Client: The target is the co-chaperone DjlA N-terminal domain-containing protein from Crocinitomicaceae.

Target sequence: MGTIAQIFESGERSAHKGLFNNLVMLARVDGEVAASEQNLLKRIAKRLALTDEQVKEIMDHPDSYPMVPPVSKEERFDRFIQFVEMVCIDGVIDPAEEKLTHKYGLALGFTEDVHEIEVKVIDLLKAGKSRSEILEEMM

Starting minibinder: DNEAVRILRKVIAAVKSEDPDYDKVESLLKEIKKFYEDDSKKSKKVREMVEQILALVILLKKAQSGGGKAAEKFFIENLIALAEALLDLMAQ

Computed backbone of the complex, before any changes:
Amino acid sequence: MGTIAQIFESGERSAHKGLFNNLVMLARVDGEVAASEQNLLKRIAKRLALTDEQVKEIMDHPDSYPMVPPVSKEERFDRFIQFVEMVCIDGVIDPAEEKLTHKYGLALGFTEDVHEIEVKVIDLLKAGKSRSEILEEMM
Amino acid sequence: DNEAVRILRKVIAAVKSEDPDYDKVESLLKEIKKFYEDDSKKSKKVREMVEQILALVILLKKAQSGGGKAAEKFFIENLIALAEALLDLMAQ
């Protein structure tokens, strides 16, 4: 939570809604959203401290206007690391999390090495590295 | 720069069409990179932004083939926002 809070310091609740909206849209990219993906989105919403009402509103009426993606490569890595921290529990990432993580990496602009980047981030998190230490290694 | 700008405007127009040809969009984006192959700070940034846009094209292809029309529209707006920022960078 601290890592997510650092990204969304100002307007934290609004930023969490924006991130969740993006994840809902990413899950829907392939059309139908499987039960495992629905369950994953619910778990993420809980970790983002969104109310059931907020989740329902976003799921039923996602915002049509996107958040402008970050242009800075450093900022894109930072957001990716924070996402992996949020979904990775004890270095374990399940298939639904992996699928969504891959699409999130594409949305941030990582075409060729999303899996490679993910593995490296997970390994460094397991080694007890901080977000800024992981950022330095990725840059 | 003038030719690359013209190509990027073609990209924006293409993604706004009713049924975009994402293979063509991808090809146009790769052409833009050829104008920015040197090691200048500006050219490195342009190539980074083009790669970021190319990643969105991969998502858009998935959305088009998978029938995710709302998601497709959503990520087209992301692409346009990045393309507008890239136009500004090219004009510097």

Consultant: Every structure here, and every gain, loss or tie, is a computational estimate rather than a measurement.

Client: In binder helix 4, A70 grazes target M25, while F74 rests against target N22, M25 and P66. Do A70Q and F74Y bring stronger binding?

Consultant: Yes, stronger binding is predicted, and this variant becomes the reference. Q70 lies against target M25 and P62 and hydrogen-bonds to R28. Y74 keeps the ring contacts and hydrogen-bonds to target N21, N22 and the M67 backbone. Both plausibly satisfy polar groups around the methionine, though their contributions cannot be separated.

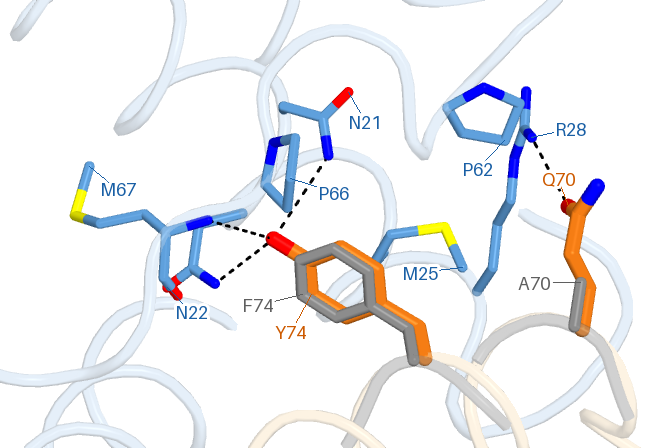
F74Y and A70Q near target N21, N22, M25 and R28, with old side chains gray, new ones orange and target residues blue. Throughout, dashed lines are the polar contacts of just the one model drawn; the text counts only contacts that most of the models share.

Client: In helix 3, E51 skims target G109 and T111. Q52 touches target R76 and G109 and hydrogen-bonds to the P70 backbone. Is the E51S, Q52E variant worse?

Consultant: Yes, it is predicted to be worse. S51 remains peripheral. E52 forms a salt bridge with target R76 but loses the backbone bond, probably because glutamate lacks glutamine's hydrogen-bond donor.

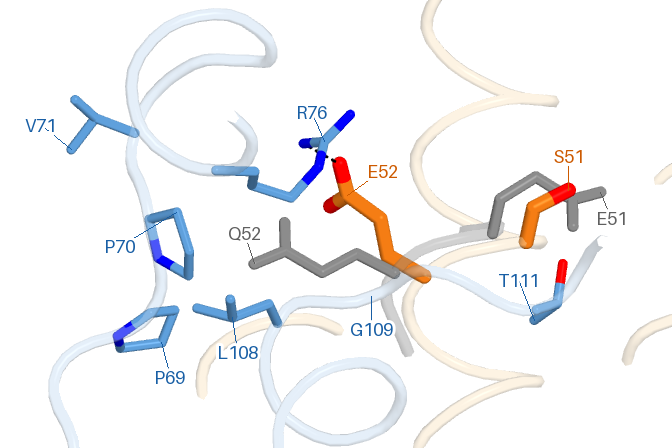
Q52E and E51S near target P70, R76, G109 and T111.

Client: A63 brushes target V29, and Y74 bonds to target N21, N22 and M67. Is it true that A63Y with Y74Q would impair recognition?

Consultant: True, modelled recognition is greatly impaired. Y63 reaches target V29, D30, H102 and K103. Q74 touches target M25 and bonds to the Y65 backbone, but the tyrosine's bonds vanish, as does Q70's to target R28. Those losses may outweigh the gains.

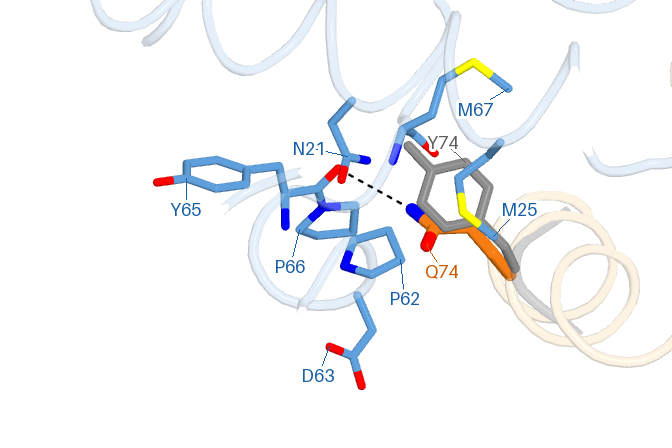
Y74Q near target N21, M25, Y65 and M67.

Client: E48 grazes target K73, Q52 bonds to target P70, and N78 touches target P69. How would you classify binding with E48L, Q52E and N78R?

Consultant: Sharply decreased, by prediction. L48 meets target S72, and E52 again trades its backbone bond for target R76. R78 bonds to target N22 while Y74 loses that partner, suggesting competition.

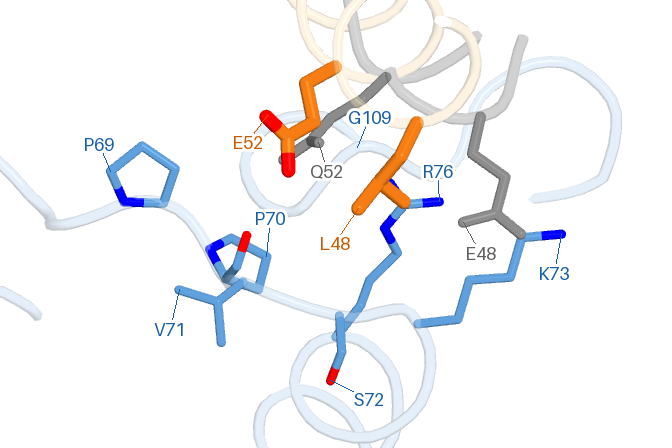
Q52E and E48L near target P70, S72, K73 and R76.

Client: A55 sits against target L106 and G109, Q70 bonds to target R28, and N78 touches target P69. Is binding diminished with A55Q, Q70Y and N78Y?

Consultant: Yes, heavily diminished in the prediction. Q55 leaves target L106 for F110 and T111, Y70 loses the arginine bond, and Y78 adds target M67. The larger side chains may fit these sites poorly.

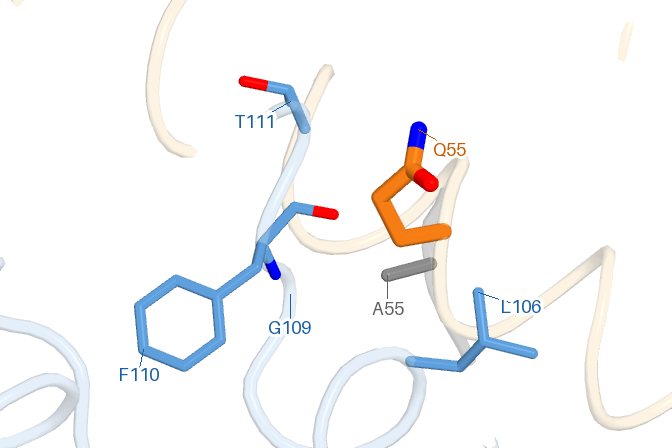
A55Q near target L106, G109, F110 and T111.

Client: Do A55L and Y74F, replacing the alanine beside target L106 and the tyrosine bonded to target N21 and N22, strengthen binding?

Consultant: No, predicted binding weakens. L55 moves to target P69 and P70, and Q52 switches its backbone bond from target P70 to P69. F74 still touches target M25 but makes no hydrogen bonds. Bulk may displace helix 3, and the hydroxyl is probably missed.

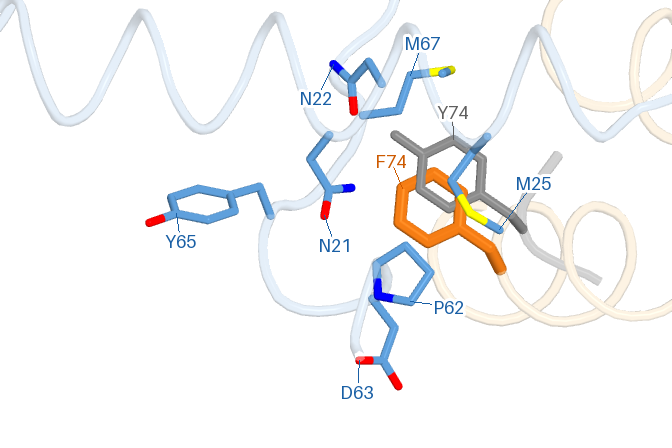
Y74F near target N21, N22, M25 and M67.

Client: A71 contacts target M25, R28 and V29, and F75 covers target M25, L26 and V29. Is the A71N, F75E variant worse?

Consultant: Yes, far worse by prediction, and it cannot be reliably placed on the target. Burying an amide and a charge against this hydrophobic patch is probably costly.

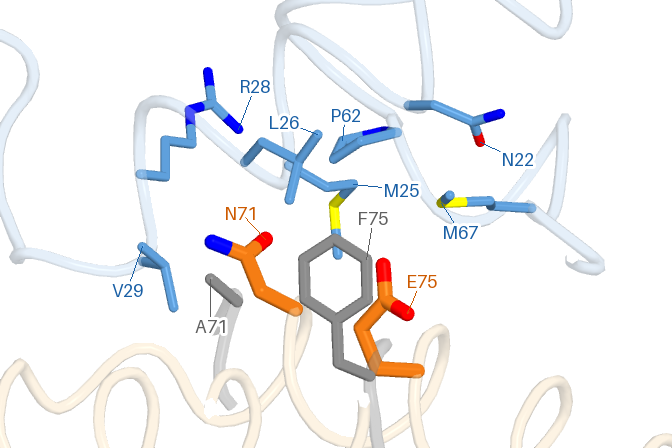
F75E and A71N near target M25, L26, R28 and V29.

Client: Q70 bonds to target R28, and A81 touches target V68. Would Q70W with A81Y impair recognition?

Consultant: It would, according to the prediction. Y81 adds target P69, but W70 keeps only target M25, and A71 loses target R28. A large ring seems a poor replacement for glutamine's hydrogen bond.

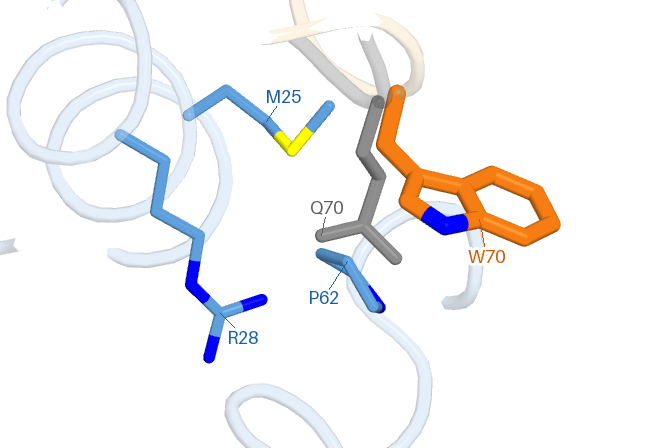
Q70W near target M25, R28 and P62.

Client: Q52 bonds to the target P70 backbone, and F75 covers target M25, L26 and V29. Do Q52G and F75V increase, decrease or preserve binding?

Consultant: A large decrease is expected. G52 hardly reaches target R76 and G109, and V75 only grazes target V29. Both probably leave gaps, and glycine may also destabilize the helix.

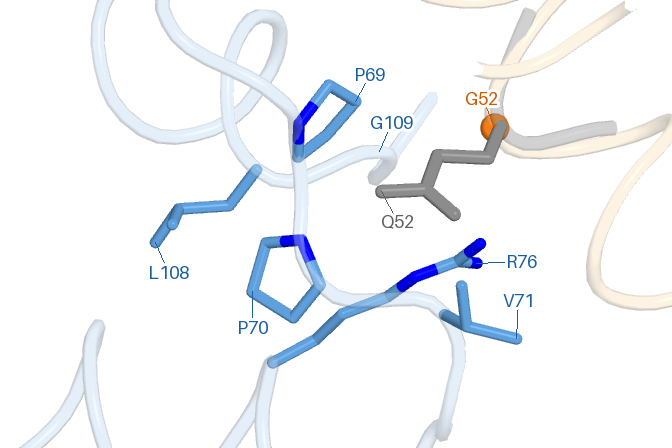
Q52G near target P70, R76 and G109.

Client: I58 touches target L106 and T111, L59 nestles among target L26, K103, L106 and A107, and Q70 bonds to target R28. Do I58M, L59A and Q70W diminish binding?

Consultant: Yes, predicted binding falls steeply, with no dependable arrangement of the complex. The earlier Q70W variant suffered less, which suggests trouble in helix 3, perhaps the cavity left by shortening L59.

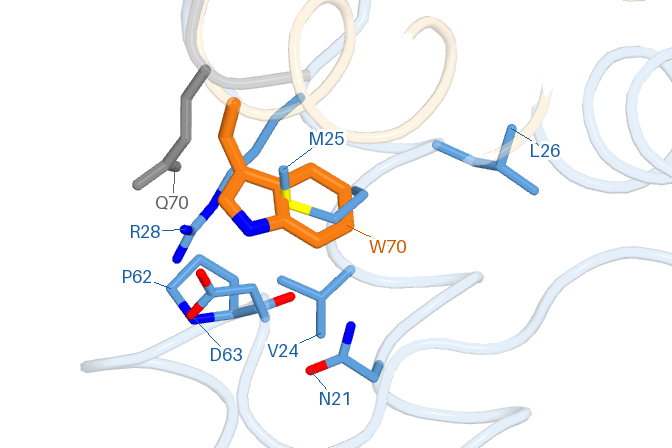
Q70W near target M25, R28 and P62, with the variant laid onto the earlier design's pose.

Client: K45 has no consistent target partner, while Y74 and F75 both contact target M25. Do K45Y, Y74F and F75A bring stronger binding?

Consultant: No, computed binding weakens greatly. Neither Y45 nor A75 stays in contact, and F74 touches the target without hydrogen-bonding. Uncovering target L26 and V29 at position 75 is a likely cost.

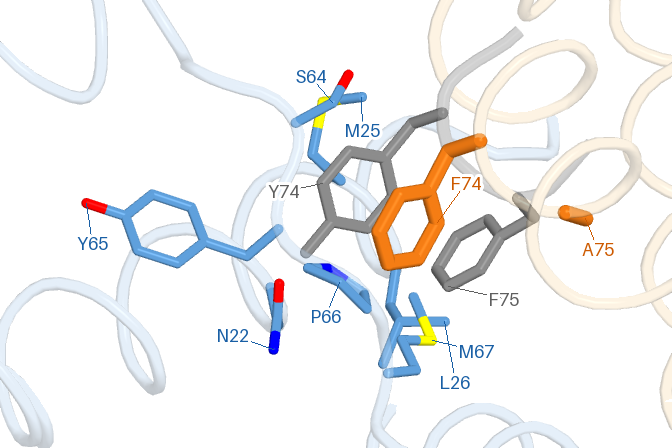
Y74F and F75A near target N22, M25, L26 and M67.

Client: L59 lies between target L26 and L106, Q70 bonds to target R28, and Y74 to target N21 and N22. Is the L59Q, Q70W, Y74R variant worse?

Consultant: Yes, it is predicted to be much worse, and its position on the target is uncertain. Putting polar side chains in place of leucine and tyrosine probably disrupts packing on both helices.

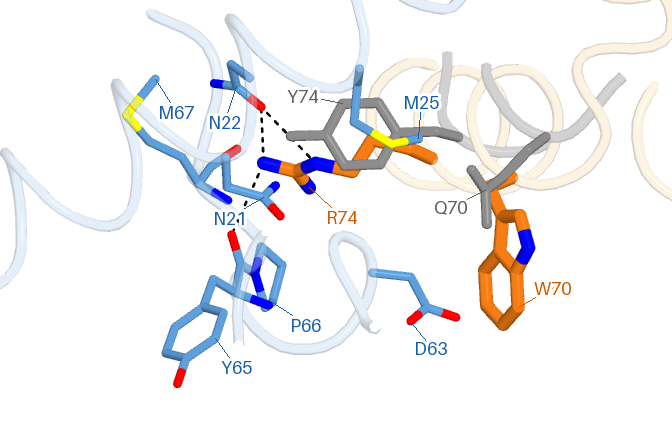
Y74R and Q70W near target N21, N22, M25 and M67.

Client: E51 skims target G109 and T111, I58 touches target L106 and T111, and Q70 bonds to target R28. Is it true that E51L, I58F and Q70F would impair recognition?

Consultant: True, and severely in the model. L51 just reaches target R76, F58 keeps only target T111, and F70 adds target D63 but cannot bond to R28. A55 also loses target L106 and G109, suggesting that helix 3 shifts.

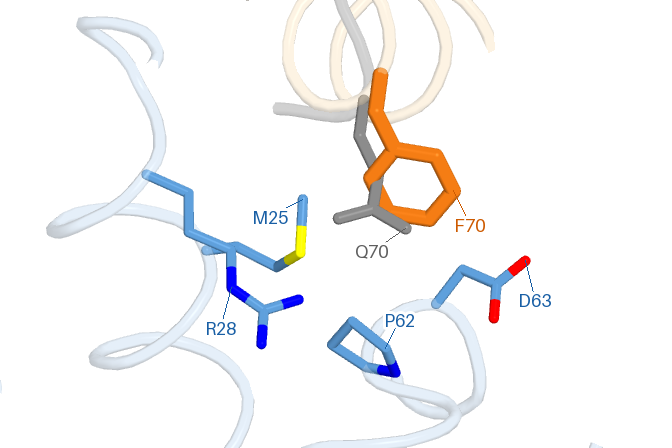
Q70F near target M25, R28, P62 and D63.

Client: E51 skims target G109 and T111, G66 brushes target V29, D30 and G31, and N78 touches target P69. How would you classify binding with E51Q, G66N and N78A?

Consultant: Increased, by prediction, so this variant becomes the reference. Q51 hydrogen-bonds to target T111, N66 does so to target D30, and A78 retains target P69. L56 and A63 now rest against target A107 and V29, respectively. The amides plausibly secure the patch's edges, though no substitution can be credited alone.

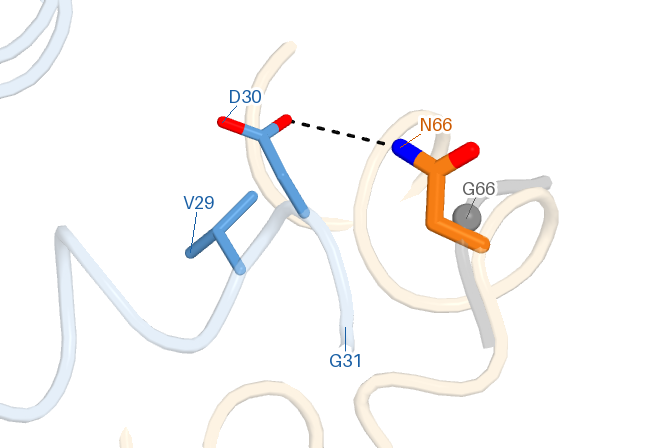
G66N near target V29, D30 and G31.

Client: L59 contacts target L26, V29, K103, L106 and A107, K62 touches target V29, and Q70 bonds to target R28. Is binding diminished with L59H, K62R and Q70A?

Consultant: Yes, greatly diminished in the prediction. H59 bonds to the target K103 backbone but loses V29, which R62 still touches. A70 gives up target R28, and N66 no longer bonds to target D30. Those lost bonds and a polar ring in a greasy site could each contribute.

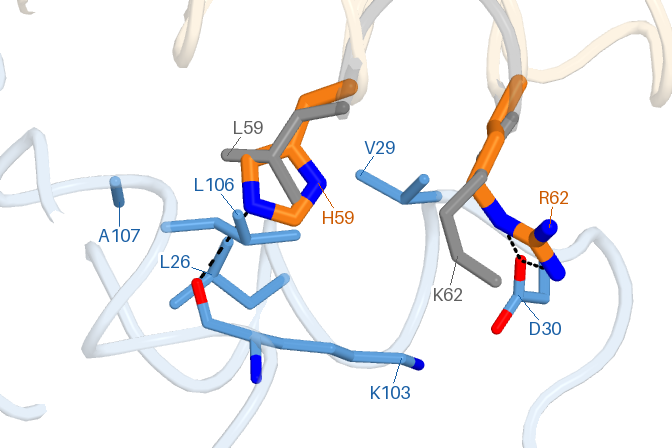
L59H and K62R near target L26, V29, K103 and L106.

Client: K34, in helix 2, has no lasting target contact, and E48 grazes target R76. Do K34R and E48D strengthen binding?

Consultant: No, predicted binding roughly matches the reference, which stays. R34 remains uninvolved. D48 forms salt bridges with target K73 and R76, while K45 loses a bond to the target V71 backbone. The changes may cancel, or exposed charge pairs may add little.

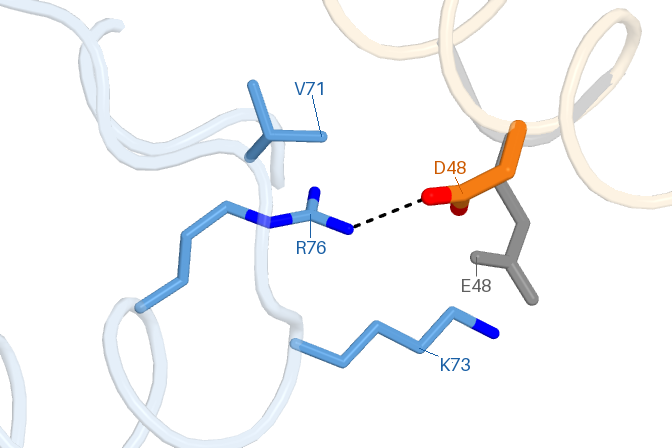
E48D near target V71, K73 and R76.

Client: E48 grazes target R76, while L54 and A81 make no consistent target contact in this reference. Is the E48D, L54Y, A81Y variant worse?

Consultant: Yes, it is predicted to be worse. D48 forms no salt bridges this time, Y54 finds no partner, and Y81 meets target R76 and G109. L56 loses target A107 and Y74 loses contact with target N21, but the contacts do not clearly explain the decline.

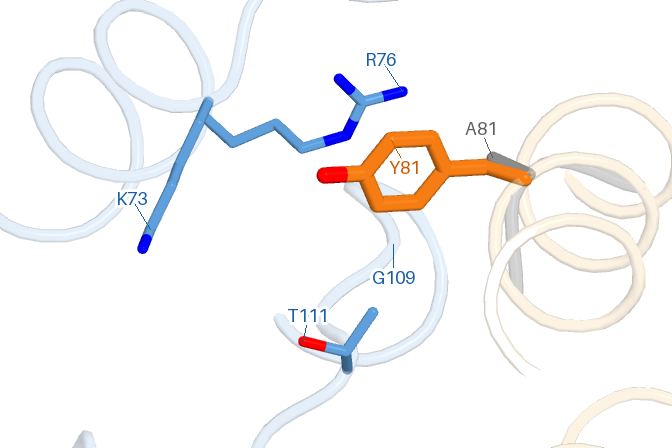
A81Y near target R76 and G109, with the old binder laid onto the new pose.

Client: Which design is best overall?

Consultant: The one carrying E51Q, G66N, A70Q, F74Y and N78A. It is predicted to bind far better than the start, with a confidently modelled interface.

Final sequence: DNEAVRILRKVIAAVKSEDPDYDKVESLLKEIKKFYEDDSKKSKKVREMVQQILALVILLKKAQSNGGKQAEKYFIEALIALAEALLDLMAQ

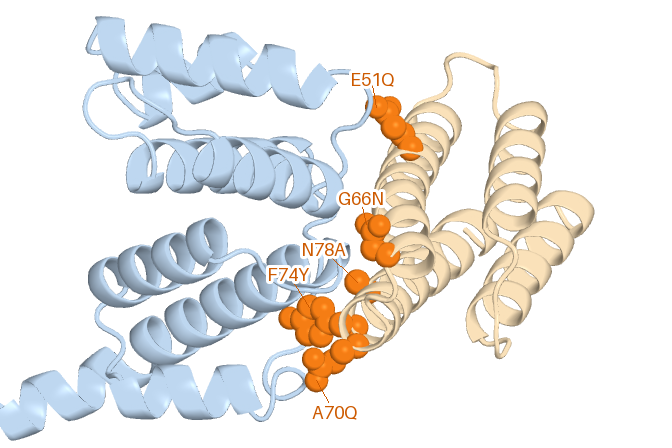
The final complex, with the target pale blue, the binder pale orange and side chains differing from the start as orange spheres.

Client: What does this target want from a binder?

Consultant: The predictions favor a hydrophobic center ringed by neutral hydrogen-bonding groups, although every variant combines substitutions, so individual preferences are inferred. Binder L59 and F75 cover the patch formed by target M25, L26, V29, L106 and A107. Small alanines suit binder positions 55, 71 and 78, with I58 beside target L106.

Binder Y74 supplies both a ring against target M25 and hydrogen bonding near N22 and the M67 backbone. Amides suit the rim: binder Q51 to target T111, Q52 to the target P70 backbone, N66 to target D30, and Q70 to target R28.

The predictions argue against shrinking binder positions 59 and 75 or making them polar, enlarging 55, placing aromatics at 70 or 81, and replacing Y74. Salt bridges to target K73 or R76 bring no predicted gain, and variants that trade Q52's backbone bond for one fare worse.